Student: The target is ribosome-binding factor A from a Spirochaetales bacterium, with this sequence: MNEIRKLKVESLLRSRLASMILYQEIKDPRVTTFLTVNSVSVSNDLSYAKVYIGSFQKDSTLGVAVEALNHAVGFIHGFLGKNLPLRNVPRLSFLVDNSVQAAMDLNRIIDEANSH
The starting antibody Fv is: VH: QVQLTESGPGLVAPSQSLSITCTVSGFSLTDYDVHWVRQPPGKGLEWLVVINSDDGKKYNSALKSRLSISKDNSKSQVFLKMNSLQTDDTAMYYCARLRGKMYWGQGTTLTVSS VL: DIELTQSPATLSVTPGDSVSLSCRASQSITDILHWYQQKSHESPRLLIKYASTLESGIPSRFSGSGSGTDFTLSINSVETEDFGMYFCQQVLGLPLTFGGGTKLEIK

The two are predicted to dock like this:
């Protein structure tokens, strides 16, 4: 039961954050609309959430975008608090999604190894 | 006030190319994305393409080989081009801006007919 | 891509009837679904955002429900001004996708 609620909160946060980016609700030019919310991990007490960010395209500025999202976290949290059917919105921290980058790095390493 | 106005050729022969212009007012193209959406007569809406405020582009994958988009920020204009037109490209063409909700232009009709 | 399937394609009703329109998503979109009305020769007009939130200025006879994959637009006591096309839209991600529409017409 607690795990089901955690998964529902994670799914809702992921979806609303993705829509928020697409709607350009965050007024920072470093936050492009091609960013993706790949996953959300909510703590067991529902007080904290890690948000993993990627991009539709290979984007060397992804780290800068994540820093911009963390800079705007107060606005984002307030916006979600007004627009989500949650009593308490978890505190947010935005991170580059390393799983996508790790897969890309592995493919590059394999490609380089095969070029000889 | 936010306004988007589409203009295009109206009637085009098959195999020709389409060029449609979206002129915007009430906002800057350096701040907002613009989307293109079409609607064939009596049918549903189909998303075509977006151009970002910073010139990033993403196309409908089914139409990508025939579509291109560009803009002129100083003229507040977005340009949609589509090559190799066929009769099933006949539709109302809209440009739109998202911000909290979708702001639609009035649309411009394209008829592809010999 | 996220496909949206609307049903029925056409509803023929008498003013005063209450109706429900269905939209089904090919995968979960949580509540990121919007409903539009479109009258002849007009651009779409937003009715409901995030599955159930009534847009400002829209009459309260319109309501929306659903989450995940199954969504419903309800019109309580249809008025003559309500006839036209109704579309659902997802804004979870690109490509933006729309349902095929439901035509609400006078019987």
């Amino acid at each position: 039961m607690n795990e089901i609620r955690k998964l529902k909160v994670e799914s809702l946060l992921r979806s609303r954050l993705a829509s928020m980016i697409l709607y350009q609700e965050i007024k920072d030019p470093r936050v492009t609309t091609f960013l993706t919310v790949n996953s959300v991990s909510v703590s067991n007490d529902l007080s904290y959430a890690k948000v993993y960010i990627g991009s539709f395209q290979k984007d060397s500025t992804l780290g800068v975008a994540v820093e911009a999202l963390n800079h705007a976290v107060g606005f984002i949290h307030g916006f979600l608090g007004k627009n989500l059917p949650l009593r308490n919105v978890p505190r947010l921290s935005f991170l580059v999604d390393n799983s996508v980058q790790a897969a890309m790095d592995l493919n590059r390493i394999i490609d380089e190894a095969n070029s000889h | 006030q936010v306004q988007l106005t589409e203009s295009g050729p109206g009637l085009v022969a098959p195999s020709q190319s389409l060029s449609i212009t979206c002129t915007v007012s009430g906002f800057s193209l350096t701040d907002y994305d613009v989307h293109w959406v079409r609607q064939p007569p009596g049918k549903g809406l189909e998303w075509l393409v977006v151009i970002n405020s910073d010139d990033g582009k993403k196309y409908n994958s089914a139409l990508k080989s025939r579509l291109s988009i560009s803009k002129d920020n100083s003229k507040s204009q977005v340009f949609l081009k589509m090559n190799s037109l066929q009769t099933d490209d006949t539709a109302m063409y809209y440009c739109a801006r998202l911000r909290g909700k979708m702001y639609w232009g009035q649309g411009t009709t394209l008829t592809v007919s010999s | 891509d996220i496909e949206l399937t609307q049903s029925p394609a056409t509803l023929s009703v008498t003013p005063g009837d209450s109706v429900s329109l269905s939209c089904r998503a090919s995968q979960s979109i949580t509540d990121i679904l919007h409903w539009y009305q479109q009258k002849s020769h007009e651009s779409p007009r937003l009715l409901i955002k995030y599955a159930s939130t009534l847009e400002s200025g829209i009459p309260s006879r319109f309501s929306g429900s659903g989450s995940g994959t199954d969504f419903t637009l309800s019109i309580n006591s249809v008025e003559t001004e309500d006839f036209g096309m109704y579309f659902c839209q997802q804004v979870l991600g690109l490509p933006l996708t729309f349902g095929g529409g439901t035509k609400l017409e006078i019987k």
How does it sit?

Tutor: The light chain lies along the target helix from Ser11 to Tyr23, while the heavy chain mainly meets loop residues Gln24, Glu25, Lys27, Thr33, Phe34 and Phe56. H: and L: mark the antibody chains, each numbered sequentially; unprefixed residues are the target's. All structures and binding changes here are computed, not measured.

Student: The first round mutates H:Tyr32 to Phe and L:Asp31 to Phe. The tyrosine grazes Gln24, and the aspartate forms a salt bridge with Arg16.

Tutor: The pair is predicted to bind far more weakly, with no reliable pose. Losing the salt bridge is a plausible cause, though neither mutation is isolated.

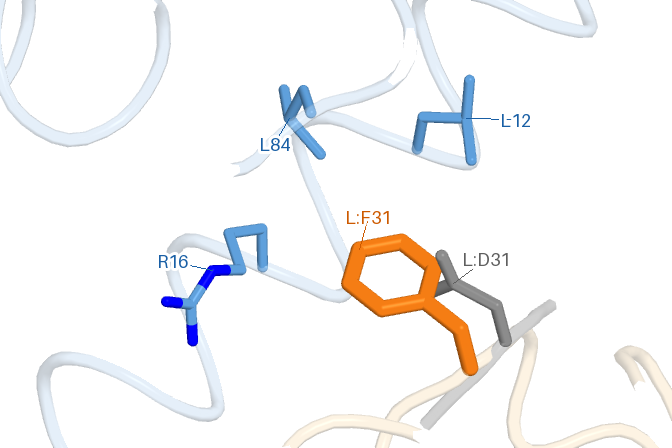
L:Asp31 to Phe near Leu12, Arg16 and Leu84, with the old side chain gray, the new one orange and target residues blue. Here and below, any dashes link polar atoms that lie close in one sampled model; the text follows the consensus of the predictions, so the two can differ.

Student: What about H:Gly100 to Arg with L:Tyr50 to Trp? The glycine's backbone hydrogen-bonds to Glu25, and the tyrosine rests against Arg16.

Tutor: That is computed to be strongly unfavorable, and the placement becomes uncertain. Both replacements are larger, so either might crowd the interface.

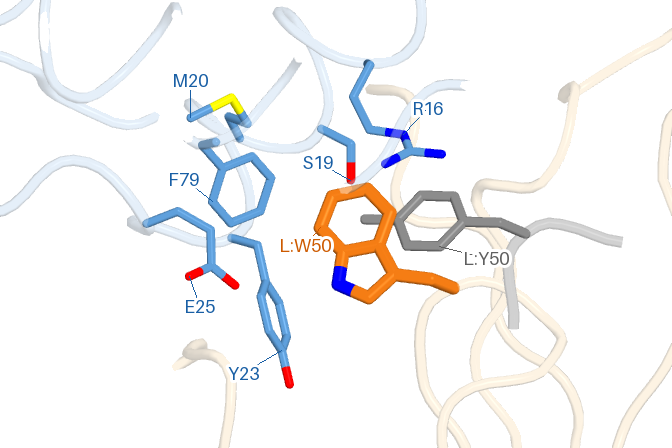
L:Tyr50 to Trp near Arg16, Ser19, Met20 and Tyr23.

Student: And L:Asp31 to Arg with L:Val91 to Leu? The aspartate pairs with Arg16; the valine touches Leu22 and Tyr23, and its backbone bonds to Ser19.

Tutor: Predicted binding is much weaker, without a dependable pose. Arginine could repel Arg16, or leucine could fit poorly.

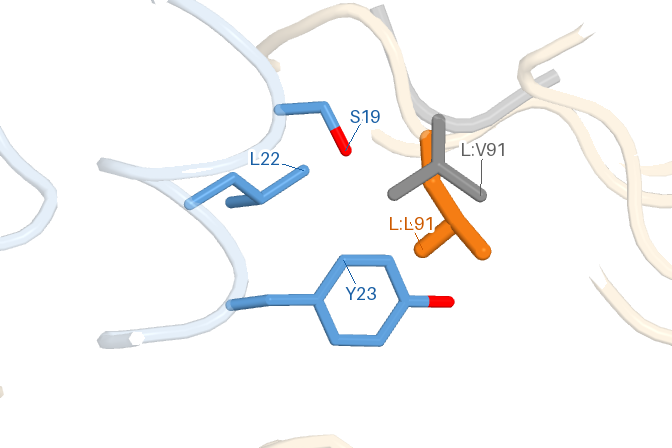
L:Val91 to Leu near Ser19, Leu22 and Tyr23.

Student: Next come H:Asn52 to Thr and L:Thr30 to Asn. The asparagine lies against Phe34; the threonine touches Ser11 and hydrogen-bonds to Ser15.

Tutor: This variant is predicted to bind more tightly and becomes the parent sequence. H:Thr52 touches Thr33 and Phe34, while L:Asn30 bonds to Ser11 and Ser15 and reaches Leu12. Better packing or added hydrogen bonding could be responsible.

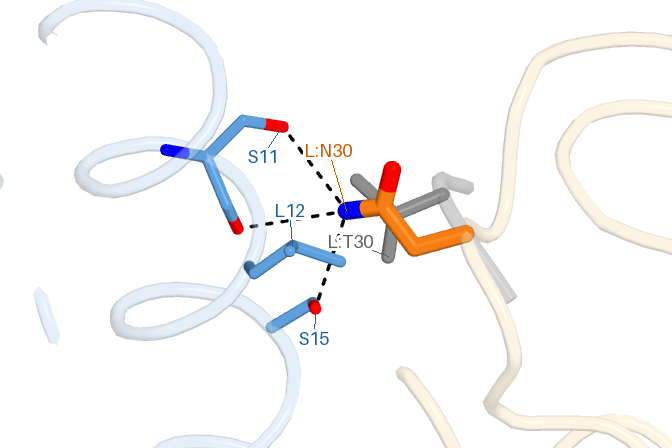
L:Thr30 to Asn near Ser11, Leu12 and Ser15.

Student: How about H:Arg99 to Asp? The arginine bonds to Gln24's backbone and lies against Lys27.

Tutor: The reversal is computed to be favorable and joins the parent sequence. H:Asp99 forms a salt bridge with Lys27. Turning repulsion into attraction apparently outweighs the nearness of Glu25 and the loss of hydrogen bonds to Gln24 and Tyr23.

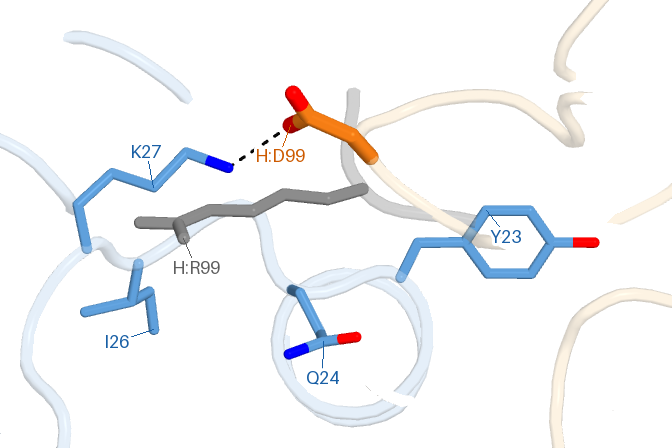
H:Arg99 to Asp near Tyr23, Gln24 and Lys27.

Student: Now H:Leu98 to Thr and L:Ile32 to Ala. The leucine contacts Leu22 and Tyr23; the isoleucine, Ser15 and Arg16.

Tutor: Tighter binding is predicted, so both enter the parent sequence. H:Thr98 keeps Tyr23 and hydrogen-bonds to Gln24, while L:Ala32 only skims the helix. H:Asp33 regains a bond to Gln24, and H:Met102 meets Tyr23. Smaller side chains may let the surfaces settle together, but the credit can't be divided.

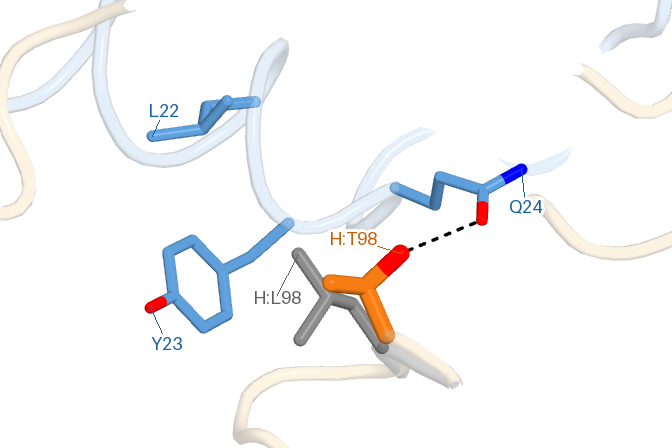
H:Leu98 to Thr near Leu22, Tyr23 and Gln24.

Student: Suppose we then mutate H:Thr98 to Met, where threonine touches Tyr23 and bonds to Gln24?

Tutor: It is predicted to bind far more weakly. Methionine still touches Tyr23, but the Gln24 bond goes, as does the backbone bond between H:Gly100 and Tyr23. Together with the earlier leucine, this suggests the site prefers something small and polar.

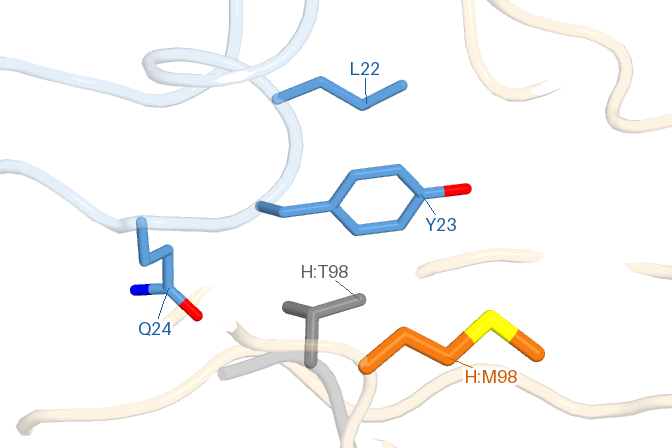
H:Thr98 to Met near Leu22, Tyr23 and Gln24.

Student: What of H:Gly100 to Thr with L:Asp31 to Thr? These residues make that backbone bond and the Arg16 salt bridge.

Tutor: The combination is computed to be unfavorable. H:Thr100 keeps its backbone bond and adds a hydrogen bond to Glu25, but L:Thr31 only brushes the helix. The new bond may not repay the lost charge pair.

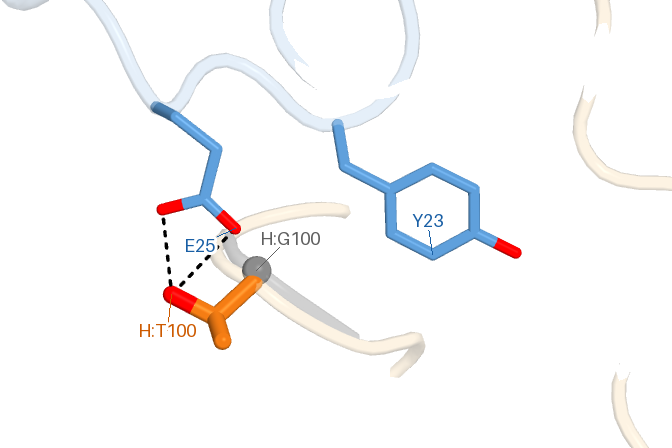
H:Gly100 to Thr near Tyr23 and Glu25.

Student: Take H:Thr52 to Val and H:Asp99 to Phe. The threonine touches Phe34, and the aspartate pairs with Lys27.

Tutor: Much weaker binding is predicted. Valine retains Phe34, and phenylalanine lies against Gln24 and Lys27 without offering a charge. The missing salt bridge is the likelier cause, though valine may contribute.

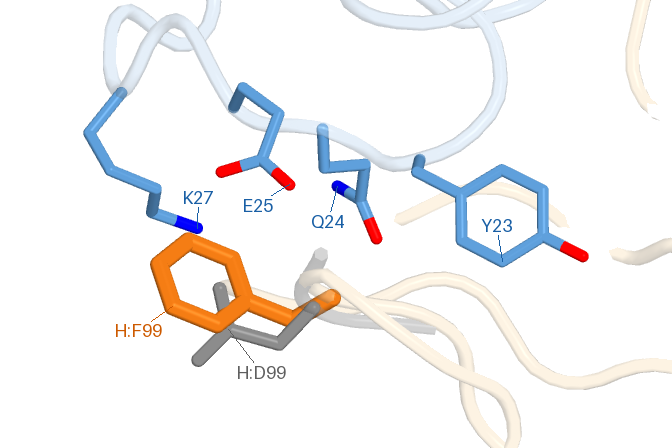
H:Asp99 to Phe near Gln24, Glu25 and Lys27.

Student: And H:Lys101 to Ile, where the lysine grazes Tyr23?

Tutor: Predicted binding is essentially unchanged, so the parent sequence stays. Isoleucine also just grazes Tyr23, suggesting this side chain contributes little.

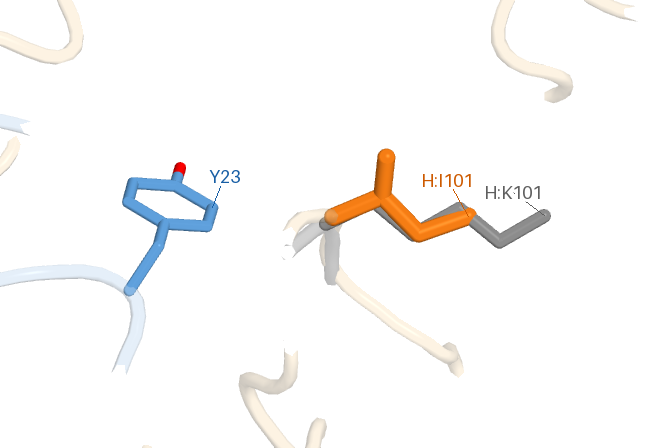
H:Lys101 to Ile near Tyr23.

Student: H:Lys58 lies against Phe34 and Phe56. What does H:Lys58 to Tyr do?

Tutor: It is computed to be neutral and isn't kept. Tyrosine holds Phe34 but loses Phe56. Its ring seems no more useful here than lysine's hydrocarbon stem.

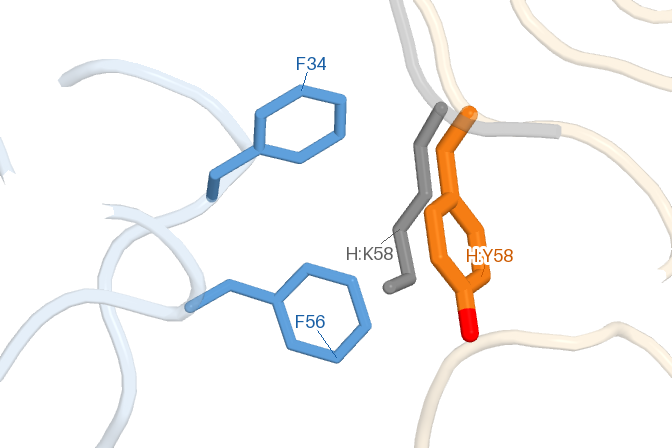
H:Lys58 to Tyr near Phe34 and Phe56.

Student: Consider L:Val91 to Asn with L:Leu94 to Met. The valine touches Tyr23 and bonds to Ser19 through its backbone; the leucine contacts Leu22 and Phe34.

Tutor: Together they are predicted to bind far more weakly. Those contacts persist, and asparagine even adds a bond to Ser19, so the contacts don't explain the drop. Burying a polar amide beside Tyr23 might be costly.

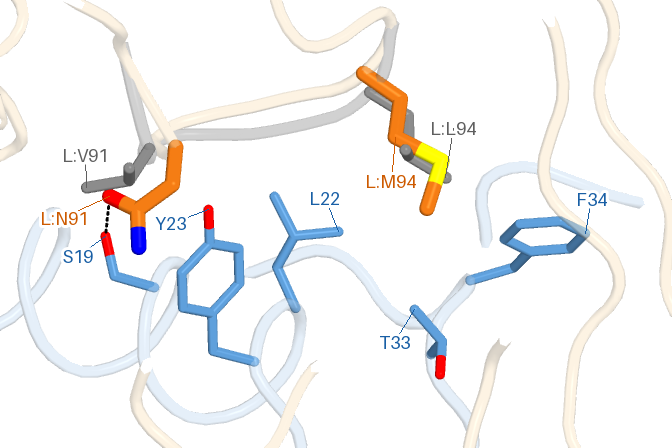
L:Val91 to Asn and L:Leu94 to Met near Ser19, Leu22, Tyr23 and Phe34.

Student: What happens with H:Asp99 to Pro, at the residue pairing with Lys27?

Tutor: That is computed to be strongly unfavorable, leaving no trustworthy pose. Proline removes the charge and restricts the backbone, which may also distort the loop.

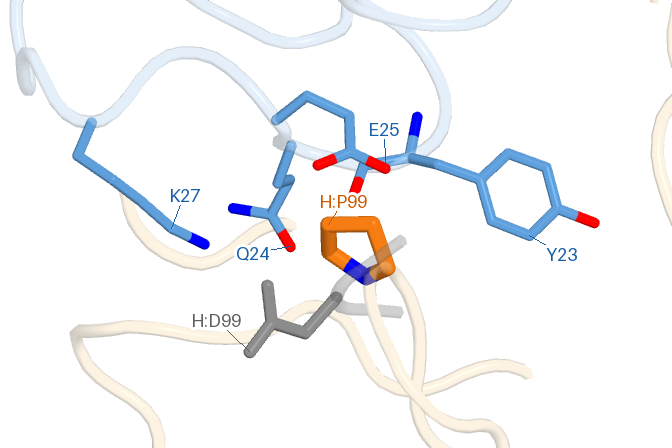
H:Asp99 to Pro, laid onto the parent sequence's pose, near Tyr23, Gln24, Glu25 and Lys27.

Student: Then H:Lys57 to Glu with L:Gln89 to Met? The lysine skims Phe34, and the glutamine hydrogen-bonds to Tyr23.

Tutor: Predicted binding hardly moves, and neither is adopted. Both new residues only brush those same partners. The glutamine's bond seems dispensable, unless something compensates, such as H:Asp54 now touching Thr32.

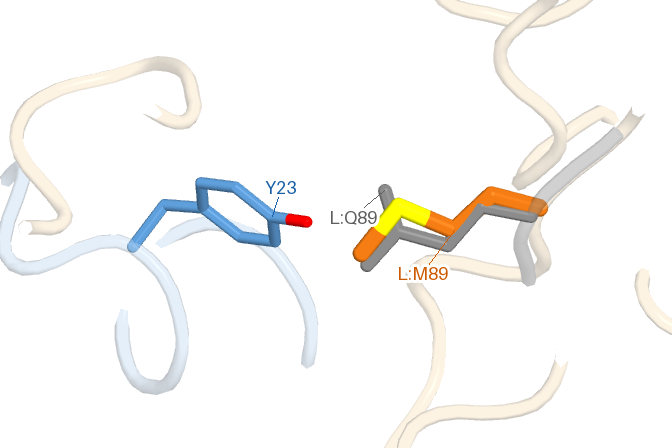
L:Gln89 to Met near Tyr23.

Student: How do L:Asn30 to Ile and L:Leu94 to Val fare? The asparagine bonds to Ser11 and touches Leu12; the leucine contacts Leu22 and Phe34.

Tutor: The variant is predicted to bind more weakly. Isoleucine meets Ser11 and Ser15 without hydrogen bonding, valine trades Leu22 for Phe56, and L:Val91 loses its bond to Ser19. Any of these losses could matter.

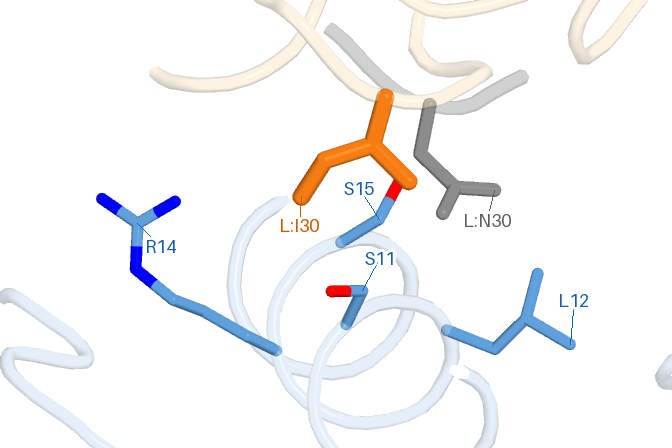
L:Asn30 to Ile near Ser11, Leu12 and Ser15.

Student: What about H:Tyr32 to Ile with L:Asp31 to Gly? The tyrosine grazes Gln24 and Lys27; the aspartate pairs with Arg16.

Tutor: They are computed to be very unfavorable. Isoleucine still grazes Gln24, glycine makes no lasting contact, and H:Asp33 loses a bond to Gln24. Every replacement of L:Asp31 has accompanied weaker predicted binding, which implicates the salt bridge, although each came with another mutation.

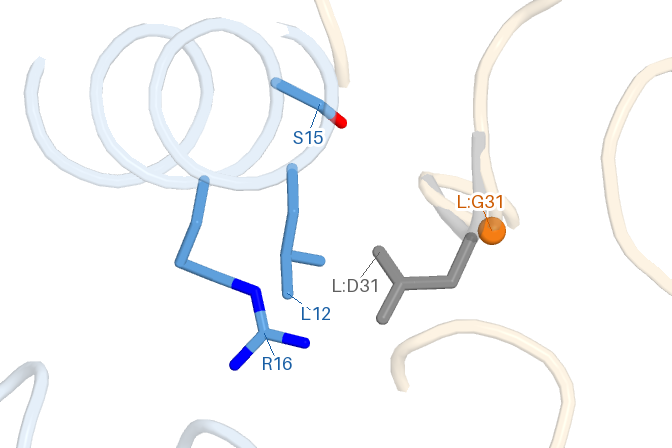
L:Asp31 to Gly near Leu12, Ser15 and Arg16.

Student: Now H:Lys58 to Tyr with L:Asn30 to Thr. The lysine touches Phe34 and Phe56; the asparagine, Ser11 and Leu12.

Tutor: No real change in binding is predicted, so the parent sequence stands. Tyrosine touches both phenylalanines, and threonine bonds to Ser15. Since tyrosine alone is neutral, either small polar residue probably serves at L:30.

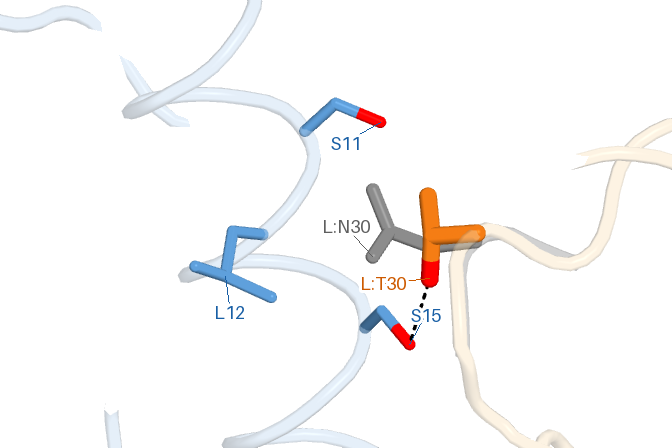
L:Asn30 to Thr near Ser11, Leu12 and Ser15.

Student: And L:Leu94 to Trp, where leucine contacts Leu22 and Phe34?

Tutor: It is computed to be about neutral and isn't carried forward. Tryptophan keeps both contacts and reaches Phe56, so there appears to be room for bulk but little reward.

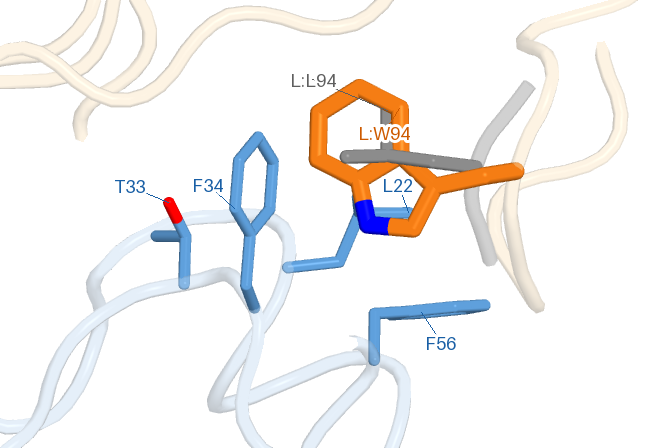
L:Leu94 to Trp near Leu22, Phe34 and Phe56.

Student: Which design comes out best?

Tutor: The parent sequence from round six, carrying H:Thr52, H:Thr98, H:Asp99, L:Asn30 and L:Ala32. It has a confidently modelled interface and is predicted to bind far more tightly than the start: VH: QVQLTESGPGLVAPSQSLSITCTVSGFSLTDYDVHWVRQPPGKGLEWLVVITSDDGKKYNSALKSRLSISKDNSKSQVFLKMNSLQTDDTAMYYCARTDGKMYWGQGTTLTVSS VL: DIELTQSPATLSVTPGDSVSLSCRASQSINDALHWYQQKSHESPRLLIKYASTLESGIPSRFSGSGSGTDFTLSINSVETEDFGMYFCQQVLGLPLTFGGGTKLEIK

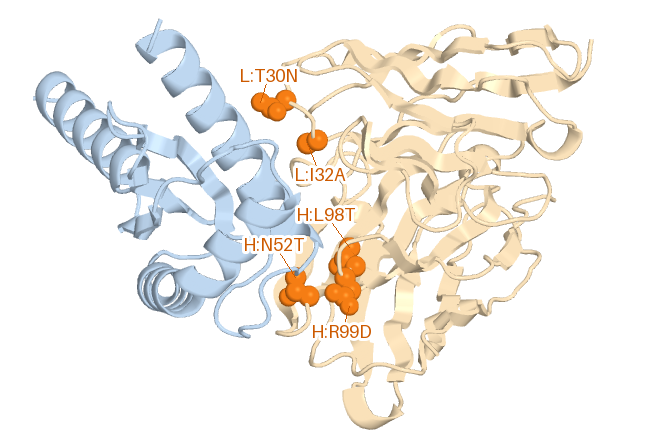
The final complex, with the target pale blue, the binder pale orange and side chains that differ from the start as orange spheres.

Student: So what does this target want from a binder?

Tutor: The predictions favor acidic residues opposite its positive charges: H:Asp99 at Lys27 and, on less direct evidence, L:Asp31 at Arg16. Around Tyr23 and Gln24 they favor small, polar H:Thr98, supported by hydrogen bonds from H:Asp33 and the backbone of H:Gly100. A small hydrogen-bonding side chain at L:30 suits Ser11 and Ser15. The best design also keeps L:Val91 against Tyr23 and covers the hydrophobic patch of Leu22, Phe34 and Phe56 with L:Leu94, H:Thr52 and H:Lys58, where aromatic rings at L:94 or H:58 add nothing evident.

The predictions argue against giving up either salt bridge, putting proline at H:99 or placing a long hydrophobic side chain at H:98. They also caution against assuming that an extra contact means a better design.